A leucine, with a proline beside it in a surface loop, marks this site on the target, a MaoC-like domain-containing protein. Nearby runs a stretch rich in glutamate and arginine. The binder is a 94-residue minibinder. All structures and binding outcomes here are computed; none is measured.

Target sequence: MTPIRSADELLPGQAFDLGRFVLTREEVLDFARRFDPQPFHLDDDAARGSIFGRLVASGVHTFAAAVGHLIRSGLVSQVNQGAGGAELTWAAALEPDTPVTMRVIVEEVRPMRSKPHLAVVKLRYRVAKAGDGTVVLDVLAPHFMKR

Starting binder: GYEEKGEEAEKTLMEYADKRGFSEEKKAKVREWVRKTFEEFEKNPPKETRESLLKVAKKLEKKLSKIIKDPDDVWRLISRVFLAAFAGEKDYKN

Modelled complex:
């Protein structure tokens, strides 16, 4: 992946295909034990009785994995200075061992008023099941990037 | 073409303007600006290259700043114009 070298080269509407990742069953259980120990993330019988009807990954896990996938891609490695928050929508549950695709879309670019050497770049992360395109996670996050 | 994209952009920008509490006078000026912008795009479609589109963004910023004083509002409105006009999820590879 060719890294972004300056926020000044970005335009709203640009999209970057970051490829696929998968959360294995072991990863789903390990994350949930530490960070989101709901029975429906840990136990098949409990999950079967839940509104999900099956074992699914924590929504918090899918967000963390998307962030990790973005960072590992190298796309923002030369410019990213931090983020100002995130608006998350968990549009569908994600079963373990289900490949997903991830795309990042530039939603907004503006110079940062208080620090003119930086820009605010709002990135949308869109994570979808590779098999049928069902959106699992949509994130809108303002990043602070070098100009 | 840009006529349909302009109608969508106008809707999106008016939603933004409402959320920001723009006066009816300011909203009318923004509506006129977006309509003229897309009329120009239809007449002279910009090349969808990074260099060309950066020049378009600068031109739009100059004109819109005469109407909108808050620079954050200016760039947020321009970003919405770009999303409507040029987002086909195209890859602007450098």
């Amino acid at each position: 992946m060719t890294p972004i070298r300056s926020a000044d080269e970005l335009l709203p509407g640009q999209a970057f295909d970051l490829g696929r990742f998968v959360l294995t069953r072991e990863e789903v259980l390990d994350f949930a034990r530490r960070f989101d120990p709901q029975p429906f993330h840990l136990d098949d019988d409990a999950a079967r009785g839940s509104i999900f009807g099956r074992l699914v990954a924590s929504g918090v896990h899918t967000f963390a994995a998307a962030v990790g996938h973005l960072i590992r891609s190298g796309l923002v490695s030369q410019v990213n200075q931090g983020a100002g928050g995130a608006e998350l929508t968990w549009a569908a549950a994600l079963e373990p061992d289900t490949p997903v695709t991830m795309r990042v879309i530039v939603e907004e670019v503006r110079p940062m008023r208080s620090k003119p050497h930086l820009a605010v770049v709002k990135l949308r992360y869109r994570v979808a099941k590779a098999g049928d395109g069902t959106v699992v996670l949509d994130v809108l996050a303002p990043h602070f990037m070098k100009r | 073409g840009y006529e349909e994209k302009g109608e969508e952009a106008e809707k999106t920008l008016m939603e933004y303007a409402d959320k920001r509490g723009f006066s009816e006078e300011k909203k009318a000026k923004v509506r006129e600006w977006v309509r003229k912008t897309f009329e120009e795009f239809e007449k002279n479609p910009p090349k969808e290259t990074r260099e060309s589109l950066l020049k378009v963004a600068k031109k739009l910023e100059k004109k819109l700043s005469k109407i909108i004083k808050d620079p954050d509002d200016v760039w947020r409105l321009i970003s919405r114009v770009f999303l409507a006009a040029f987002a086909g999820e195209k890859d602007y590879k450098n």

The binder's third helix meets target Glu9 and Leu11, while its fourth lies across target Leu11, Pro12 and the stretch from Glu107 to Arg113. Each variant makes replacements in the parent, the best binder so far.

## Positions 50 and 82

How does Arg50Tyr with Phe82Leu rate as a modification to binding?

Prediction: Very harmful, most likely.

In the parent, binder Arg50 rests against target Glu9, and binder Phe82 covers target Leu11 and Pro12. The variant cannot be placed reliably, so its contacts offer no explanation. A smaller leucine may cover that loop less well, but either replacement could be responsible. The parent stays.

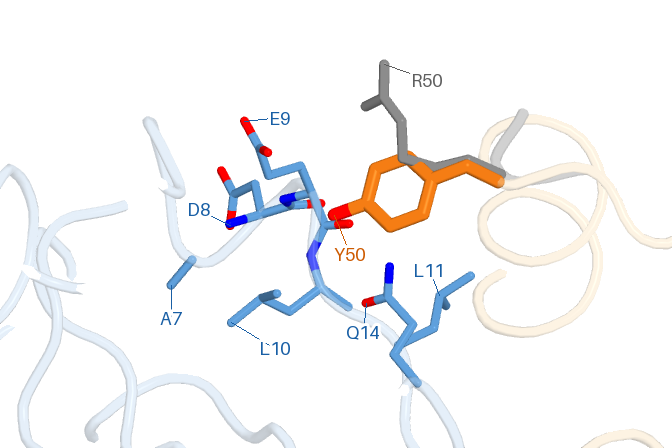
Arg50Tyr laid onto the parent's pose, with the old side chain gray, the new one orange and target residues, including Glu9 and Leu11, blue. Dashes in these pictures mark polar contacts in a single prediction; the text follows the consensus of the predictions, so the two can differ.

## Positions 90 and 92

Would Lys90Ile with Tyr92Asn make a stronger or a weaker candidate?

Prediction: Much stronger, it seems.

Binder Lys90 only grazes target Gly13, whereas isoleucine lies against Leu11, Gly13 and Gln14. Binder Tyr92 hydrogen-bonds to target Gln14 through its own backbone; asparagine bonds to Gln14 and the Ala15 backbone, and touches Phe16. Binder Gly88 also gains a backbone hydrogen bond with target Gly13. Together, the replacements probably seat the binder's tail along this strand. Both are carried forward.

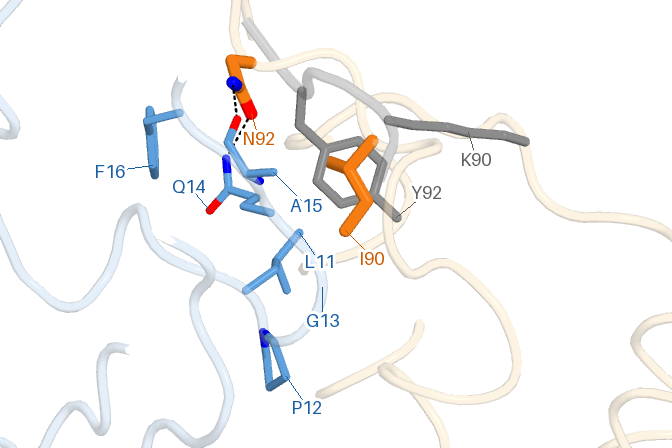
Lys90Ile and Tyr92Asn beside target Leu11 through Phe16.

## Positions 71 and 79

What is the binding consequence of Pro71Trp with Ser79Asp?

Prediction: Greatly reduced binding.

Binder Pro71 touches target Arg113. Binder Ser79 sits against target Pro12 and Glu108 and hydrogen-bonds to the Val109 backbone. No dependable pose emerges for the variant, though an aspartate beside that glutamate would plausibly be repelled. Neither replacement is kept.

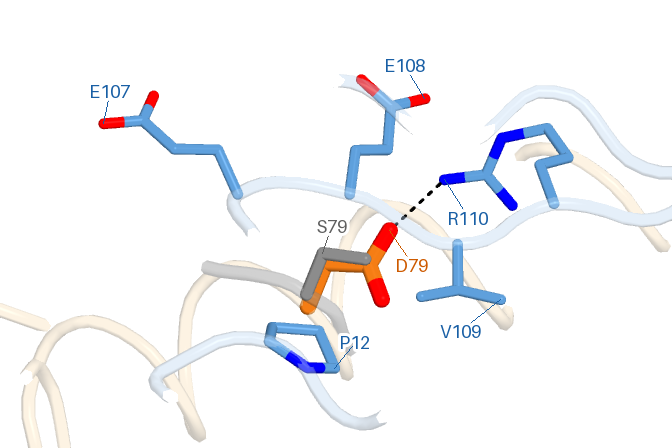
Ser79Asp near target Pro12, Glu108 and Val109.

## Positions 75 and 79

Would you expect Trp75Asp with Ser79His to destabilise the complex?

Prediction: Yes, it is likely destabilised severely.

Binder Trp75 lays its broad ring against target Arg110 and Pro111. Aspartate offers no comparable surface, and histidine may be too large for the serine's place. These are inferences from the parent, since the variant's placement is uncertain. The parent stands.

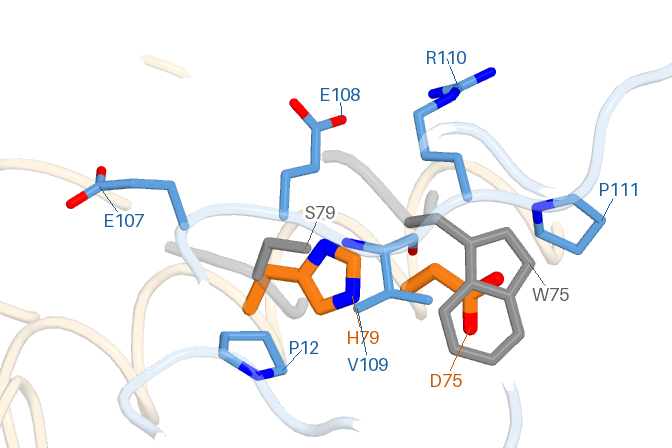
Trp75Asp and Ser79His with target Pro12 and Glu107 through Pro111.

## Positions 79 and 83

Does Ser79Tyr with Leu83Ser leave binding unchanged?

Prediction: No, binding goes down sharply.

Binder Leu83 contacts target Pro12 and Glu107, one helical turn from binder Ser79. The variant finds no convincing pose. Tyrosine may crowd the target backbone that the serine bonds to, while serine at 83 gives up nonpolar surface. Both are dropped.

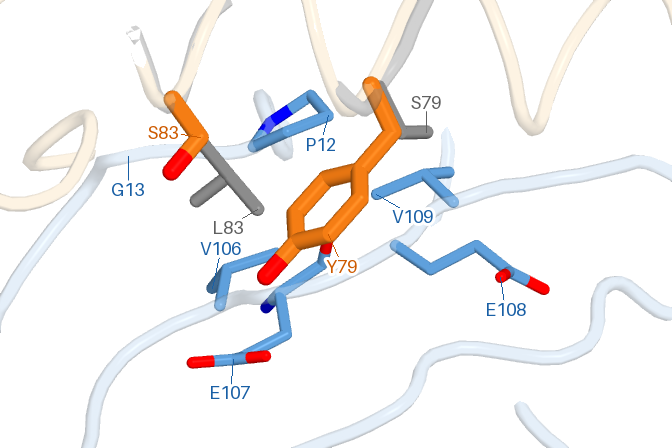
Ser79Tyr and Leu83Ser laid onto the parent's pose, near target Pro12, Glu107 and Val109.

## Positions 70 and 90

How would you rate Asp70Asn with Ile90Met?

Prediction: Harmful, most likely.

Binder Asp70 forms a salt bridge with target Arg113, which neutral asparagine hardly reaches. Methionine at 90 touches the same target residues as isoleucine, but binder Asn92 loses its hydrogen bond to the target Ala15 backbone. Either lost polar link could account for the decline, and the parent is retained.

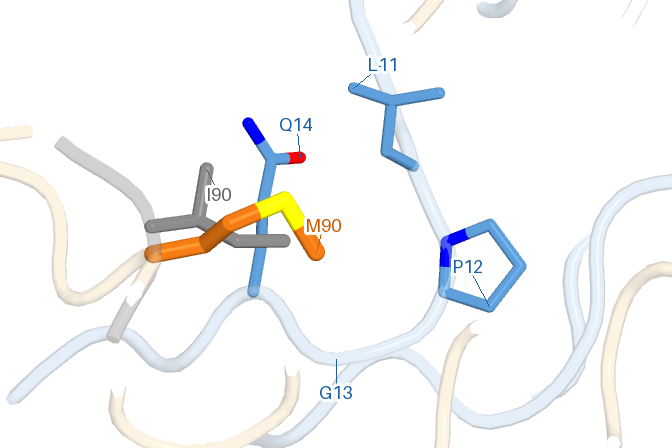
Ile90Met against target Leu11, Gly13 and Gln14.

## Positions 82 and 83

Is the variant with Phe82Gly and Leu83Phe a stronger or a weaker candidate?

Prediction: Far weaker, it seems.

Both original side chains meet target Pro12; where the variant sits is unclear. Glycine removes a side chain and tends to loosen a helix, and a ring at the next position points in a different direction, so it probably cannot fill the gap. The parent stays.

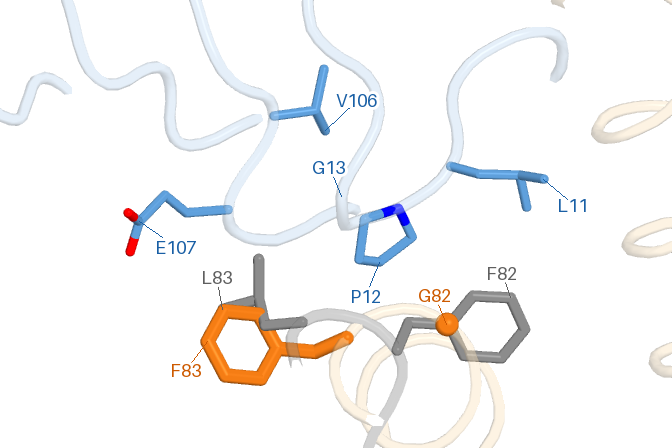
Phe82Gly and Leu83Phe near target Leu11, Pro12 and Glu107.

## Positions 75 and 90

How would you summarise the effect of Trp75Met with Ile90His?

Prediction: Binding is greatly reduced.

The replacements remove the binder's ring from target Arg110 and Pro111 and put a more polar side chain beside target Leu11 and Gly13. Two separate patches may suffer at once, but without a trustworthy pose their shares are unknown. Neither replacement goes forward.

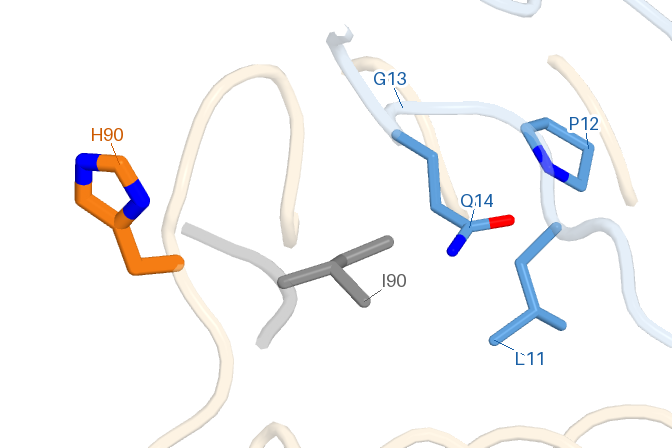
Ile90His laid onto the parent's pose, beside target Leu11 through Gln14.

## Positions 72, 75 and 82

Should Asp72Gln, Trp75Leu and Phe82Val together destabilise the complex?

Prediction: Yes, probably by a wide margin.

Binder Asp72 pairs with target Arg110 and Arg113, and glutamine lacks the charge to do so. The other replacements shrink the side chains lying on target Pro111 and Pro12. Losing both attraction and surface may be why no reliable complex is modelled. The parent is kept.

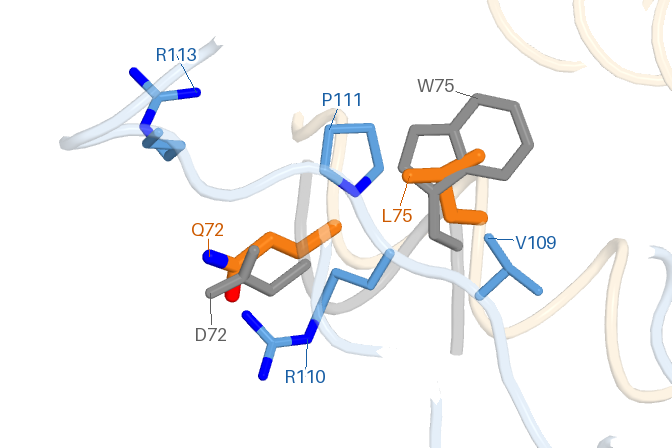
Asp72Gln and Trp75Leu near target Arg110, Pro111 and Arg113.

## Positions 52, 75 and 76

Do Ser52Asp, Trp75Tyr and Arg76Leu leave binding unchanged?

Prediction: No, binding goes down.

Binder position 52 has no consistent target contact before or after. Tyrosine preserves tryptophan's contacts with target Arg110 and Pro111. Leucine at 76 still touches target Glu108 but loses arginine's salt bridge to it, and binder Asp72 lets go of target Arg110. The lost charge pairs seem the likeliest cause. All three replacements are discarded.

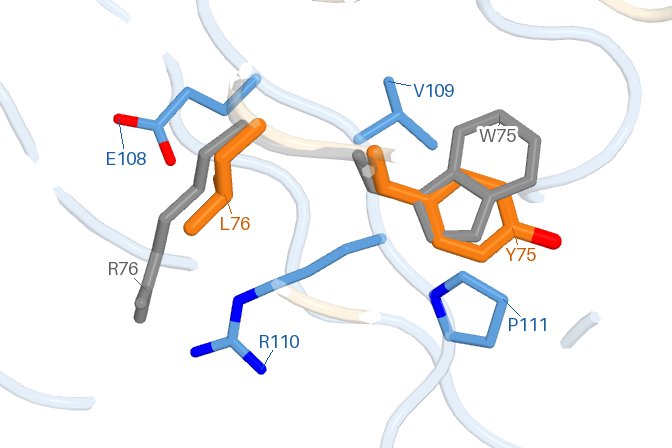
Trp75Tyr and Arg76Leu along target Glu108 through Pro111.

## Positions 48, 54 and 57

How do Glu48Leu, Leu54Trp and Ala57Tyr rate as a modification?

Prediction: Beneficial, most likely.

Tryptophan at 54 keeps leucine's contact with target Leu11. Tyrosine at 57 reaches target Leu11 and Pro12, where alanine makes no lasting contact, and position 48 stays out of the interface. Binder Leu83 loses target Pro12 and binder Ile90 loses target Leu11, but fuller aromatic cover of this nonpolar loop plausibly outweighs that. This variant becomes the parent.

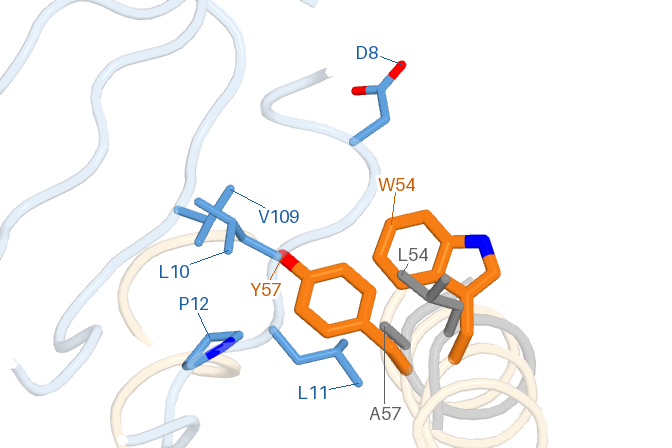
Leu54Trp and Ala57Tyr around target Leu11 and Pro12.

## Positions 50 and 80

Would Arg50Met with Arg80Phe give a stronger or a weaker candidate?

Prediction: Much weaker, it seems.

In this parent, binder Arg50 hydrogen-bonds to the target Glu9 backbone, and binder Arg80 forms a salt bridge with target Glu108. Methionine touches target Leu11 and Gln14 without that hydrogen bond, while phenylalanine finds no steady partner. Nonpolar contact apparently does not repay the polar losses. The parent stands.

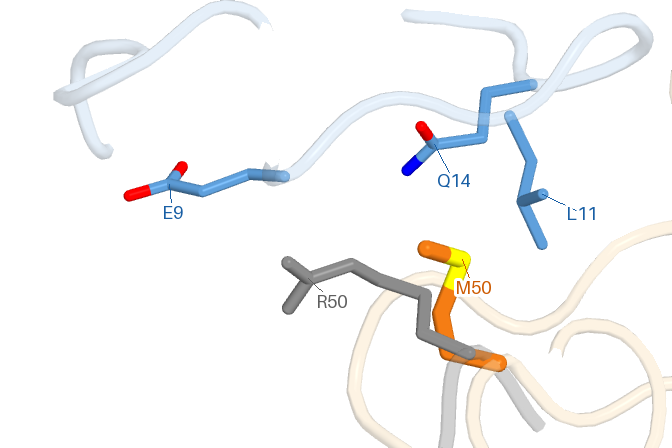
Arg50Met among target Glu9, Leu11 and Gln14.

## Positions 70 and 83

What does Asp70Ser with Leu83His mean for binding?

Prediction: A large reduction.

Serine cannot reproduce the salt bridge from binder Asp70 to target Arg113, and histidine brings a rigid, polar ring where binder Leu83 meets target Glu107. Either could matter; the variant's pose is too uncertain to tell. Neither is kept.

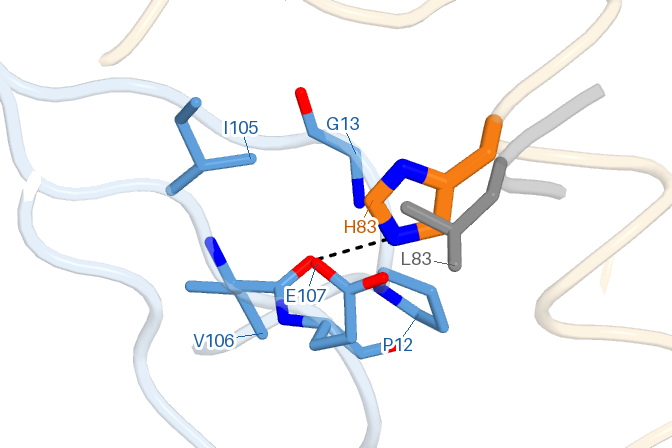
Leu83His near target Pro12, Val106 and Glu107.

## Positions 76 and 86

Would you expect Arg76Tyr with Phe86Ser to destabilise the complex?

Prediction: Yes, it is likely much less stable.

Tyrosine at 76 lies against target Arg110 and Pro111, abandoning arginine's salt bridge with Glu108. Position 86 only brushes target Gly13 either way. The binder also shifts: its Tyr57 leaves target Pro12, and although its Tyr16 gains a hydrogen bond to target Arg113, its Arg20 comes near that same positive charge. The lost bridge may help hold the original alignment. The parent stays.

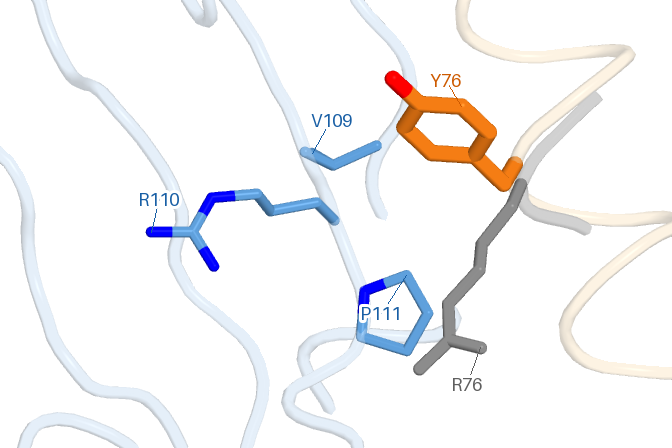
Arg76Tyr beside target Val109 through Pro111, with the parent laid onto the variant's pose.

## Positions 75 and 83

Does Trp75Tyr with Leu83Val leave binding unchanged?

Prediction: No, binding goes up.

Tyrosine stays on target Arg110 and Pro111 but gives up Arg113. Valine keeps target Glu107 and adds Pro12, suggesting that a compact side chain fits well here. Binder Asp72 trades its salt bridge with target Arg110 for simple contact, and binder Arg80 nears the like-charged target Lys122, so the contacts explain the gain only partly. Both replacements enter the parent.

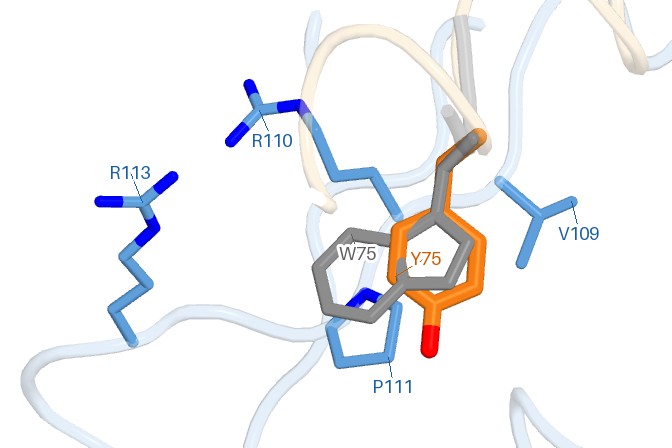
Trp75Tyr beside target Arg110, Pro111 and Arg113.

## Positions 50 and 75

How would you rate Arg50Asn with Tyr75His?

Prediction: Very harmful, most likely.

Asparagine keeps the hydrogen bond to the target Glu9 backbone and forms another to Gln14, while histidine retains target Arg110 and Pro111. Binder Phe82 loses target Leu11, but binder Asp72 regains its bridge to target Arg110. These modest changes do not explain so large a fall. The parent is retained.

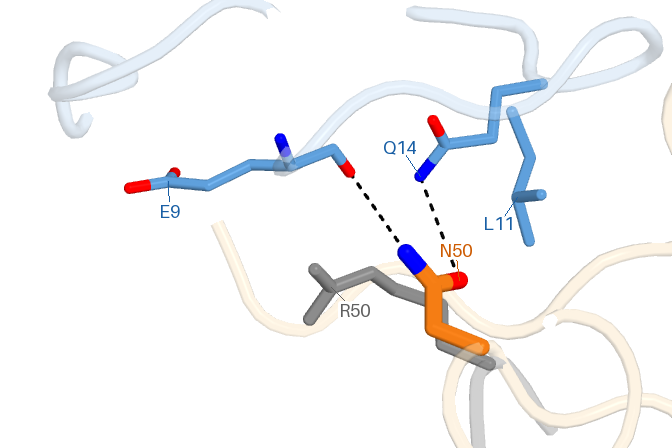
Arg50Asn with target Glu9, Leu11 and Gln14.

## Positions 54, 75 and 76

Would Trp54Asp, Tyr75Trp and Arg76His make a stronger or a weaker candidate?

Prediction: Far weaker, it seems.

Aspartate scarcely reaches target Leu11, which tryptophan covers. Histidine at 76 has a hydrogen bond to target Glu108 in place of a salt bridge. Tryptophan at 75 regains target Arg113 and is tolerated in earlier parents, so the other two replacements are the likelier causes. None is carried forward.

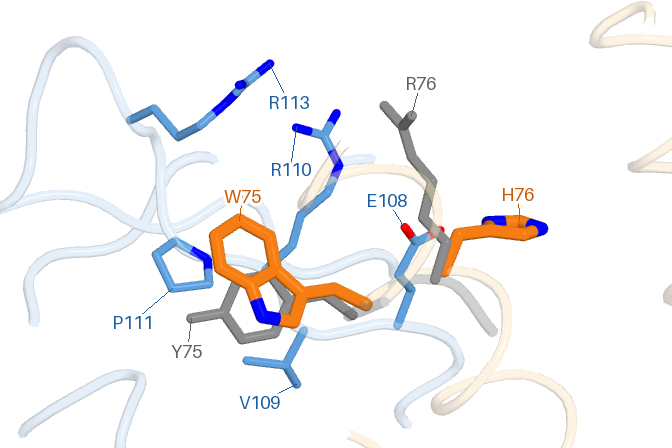
Tyr75Trp and Arg76His near target Glu108, Arg110, Pro111 and Arg113.

## What the target asks of a binder

The best design carries Glu48Leu, Leu54Trp, Ala57Tyr, Trp75Tyr, Leu83Val, Lys90Ile and Tyr92Asn. It is predicted to bind far better than the start, with a confidently modelled interface.

Final binder: GYEEKGEEAEKTLMEYADKRGFSEEKKAKVREWVRKTFEEFEKNPPKLTRESLWKVYKKLEKKLSKIIKDPDDVYRLISRVFVAAFAGEIDNKN

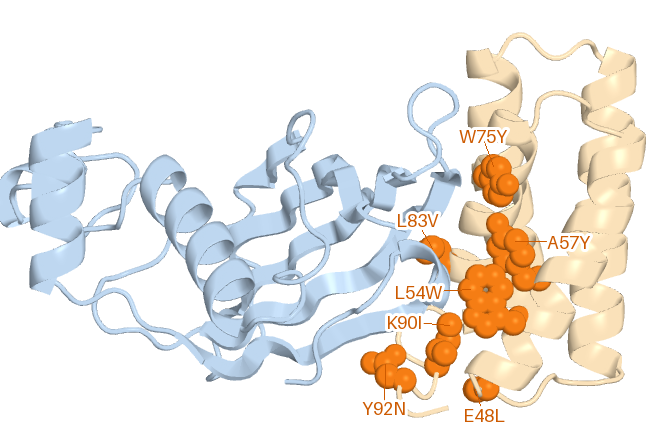
The whole final complex, with the target pale blue, the binder pale orange and side chains that differ from the start as orange spheres.

Every variant combines replacements, so preferences at single positions are inferred. Around target Leu11 and Pro12, the predictions favor aromatic cover from binder Trp54, Tyr57 and Phe82, with a compact aliphatic residue at 83 and Arg50 reaching the target Glu9 backbone. Along target Gly13 to Phe16, they favor a binder tail with nonpolar Ile90 and hydrogen bonds from Gly88 and Asn92.

On the charged stretch, they favor complementary charges: binder Asp70 and Asp72 facing target Arg113, and binder Arg76 and Arg80 facing target Glu108. Tyrosine or tryptophan at binder position 75 suits target Arg110 and Pro111, and a small serine at 79 suits the target Val109 backbone.

The predictions argue against bulk or negative charge at binder position 79, rings or polar groups at 83, smaller side chains at 82, an acid at 54 or 75, and giving up Arg50 or the salt bridges.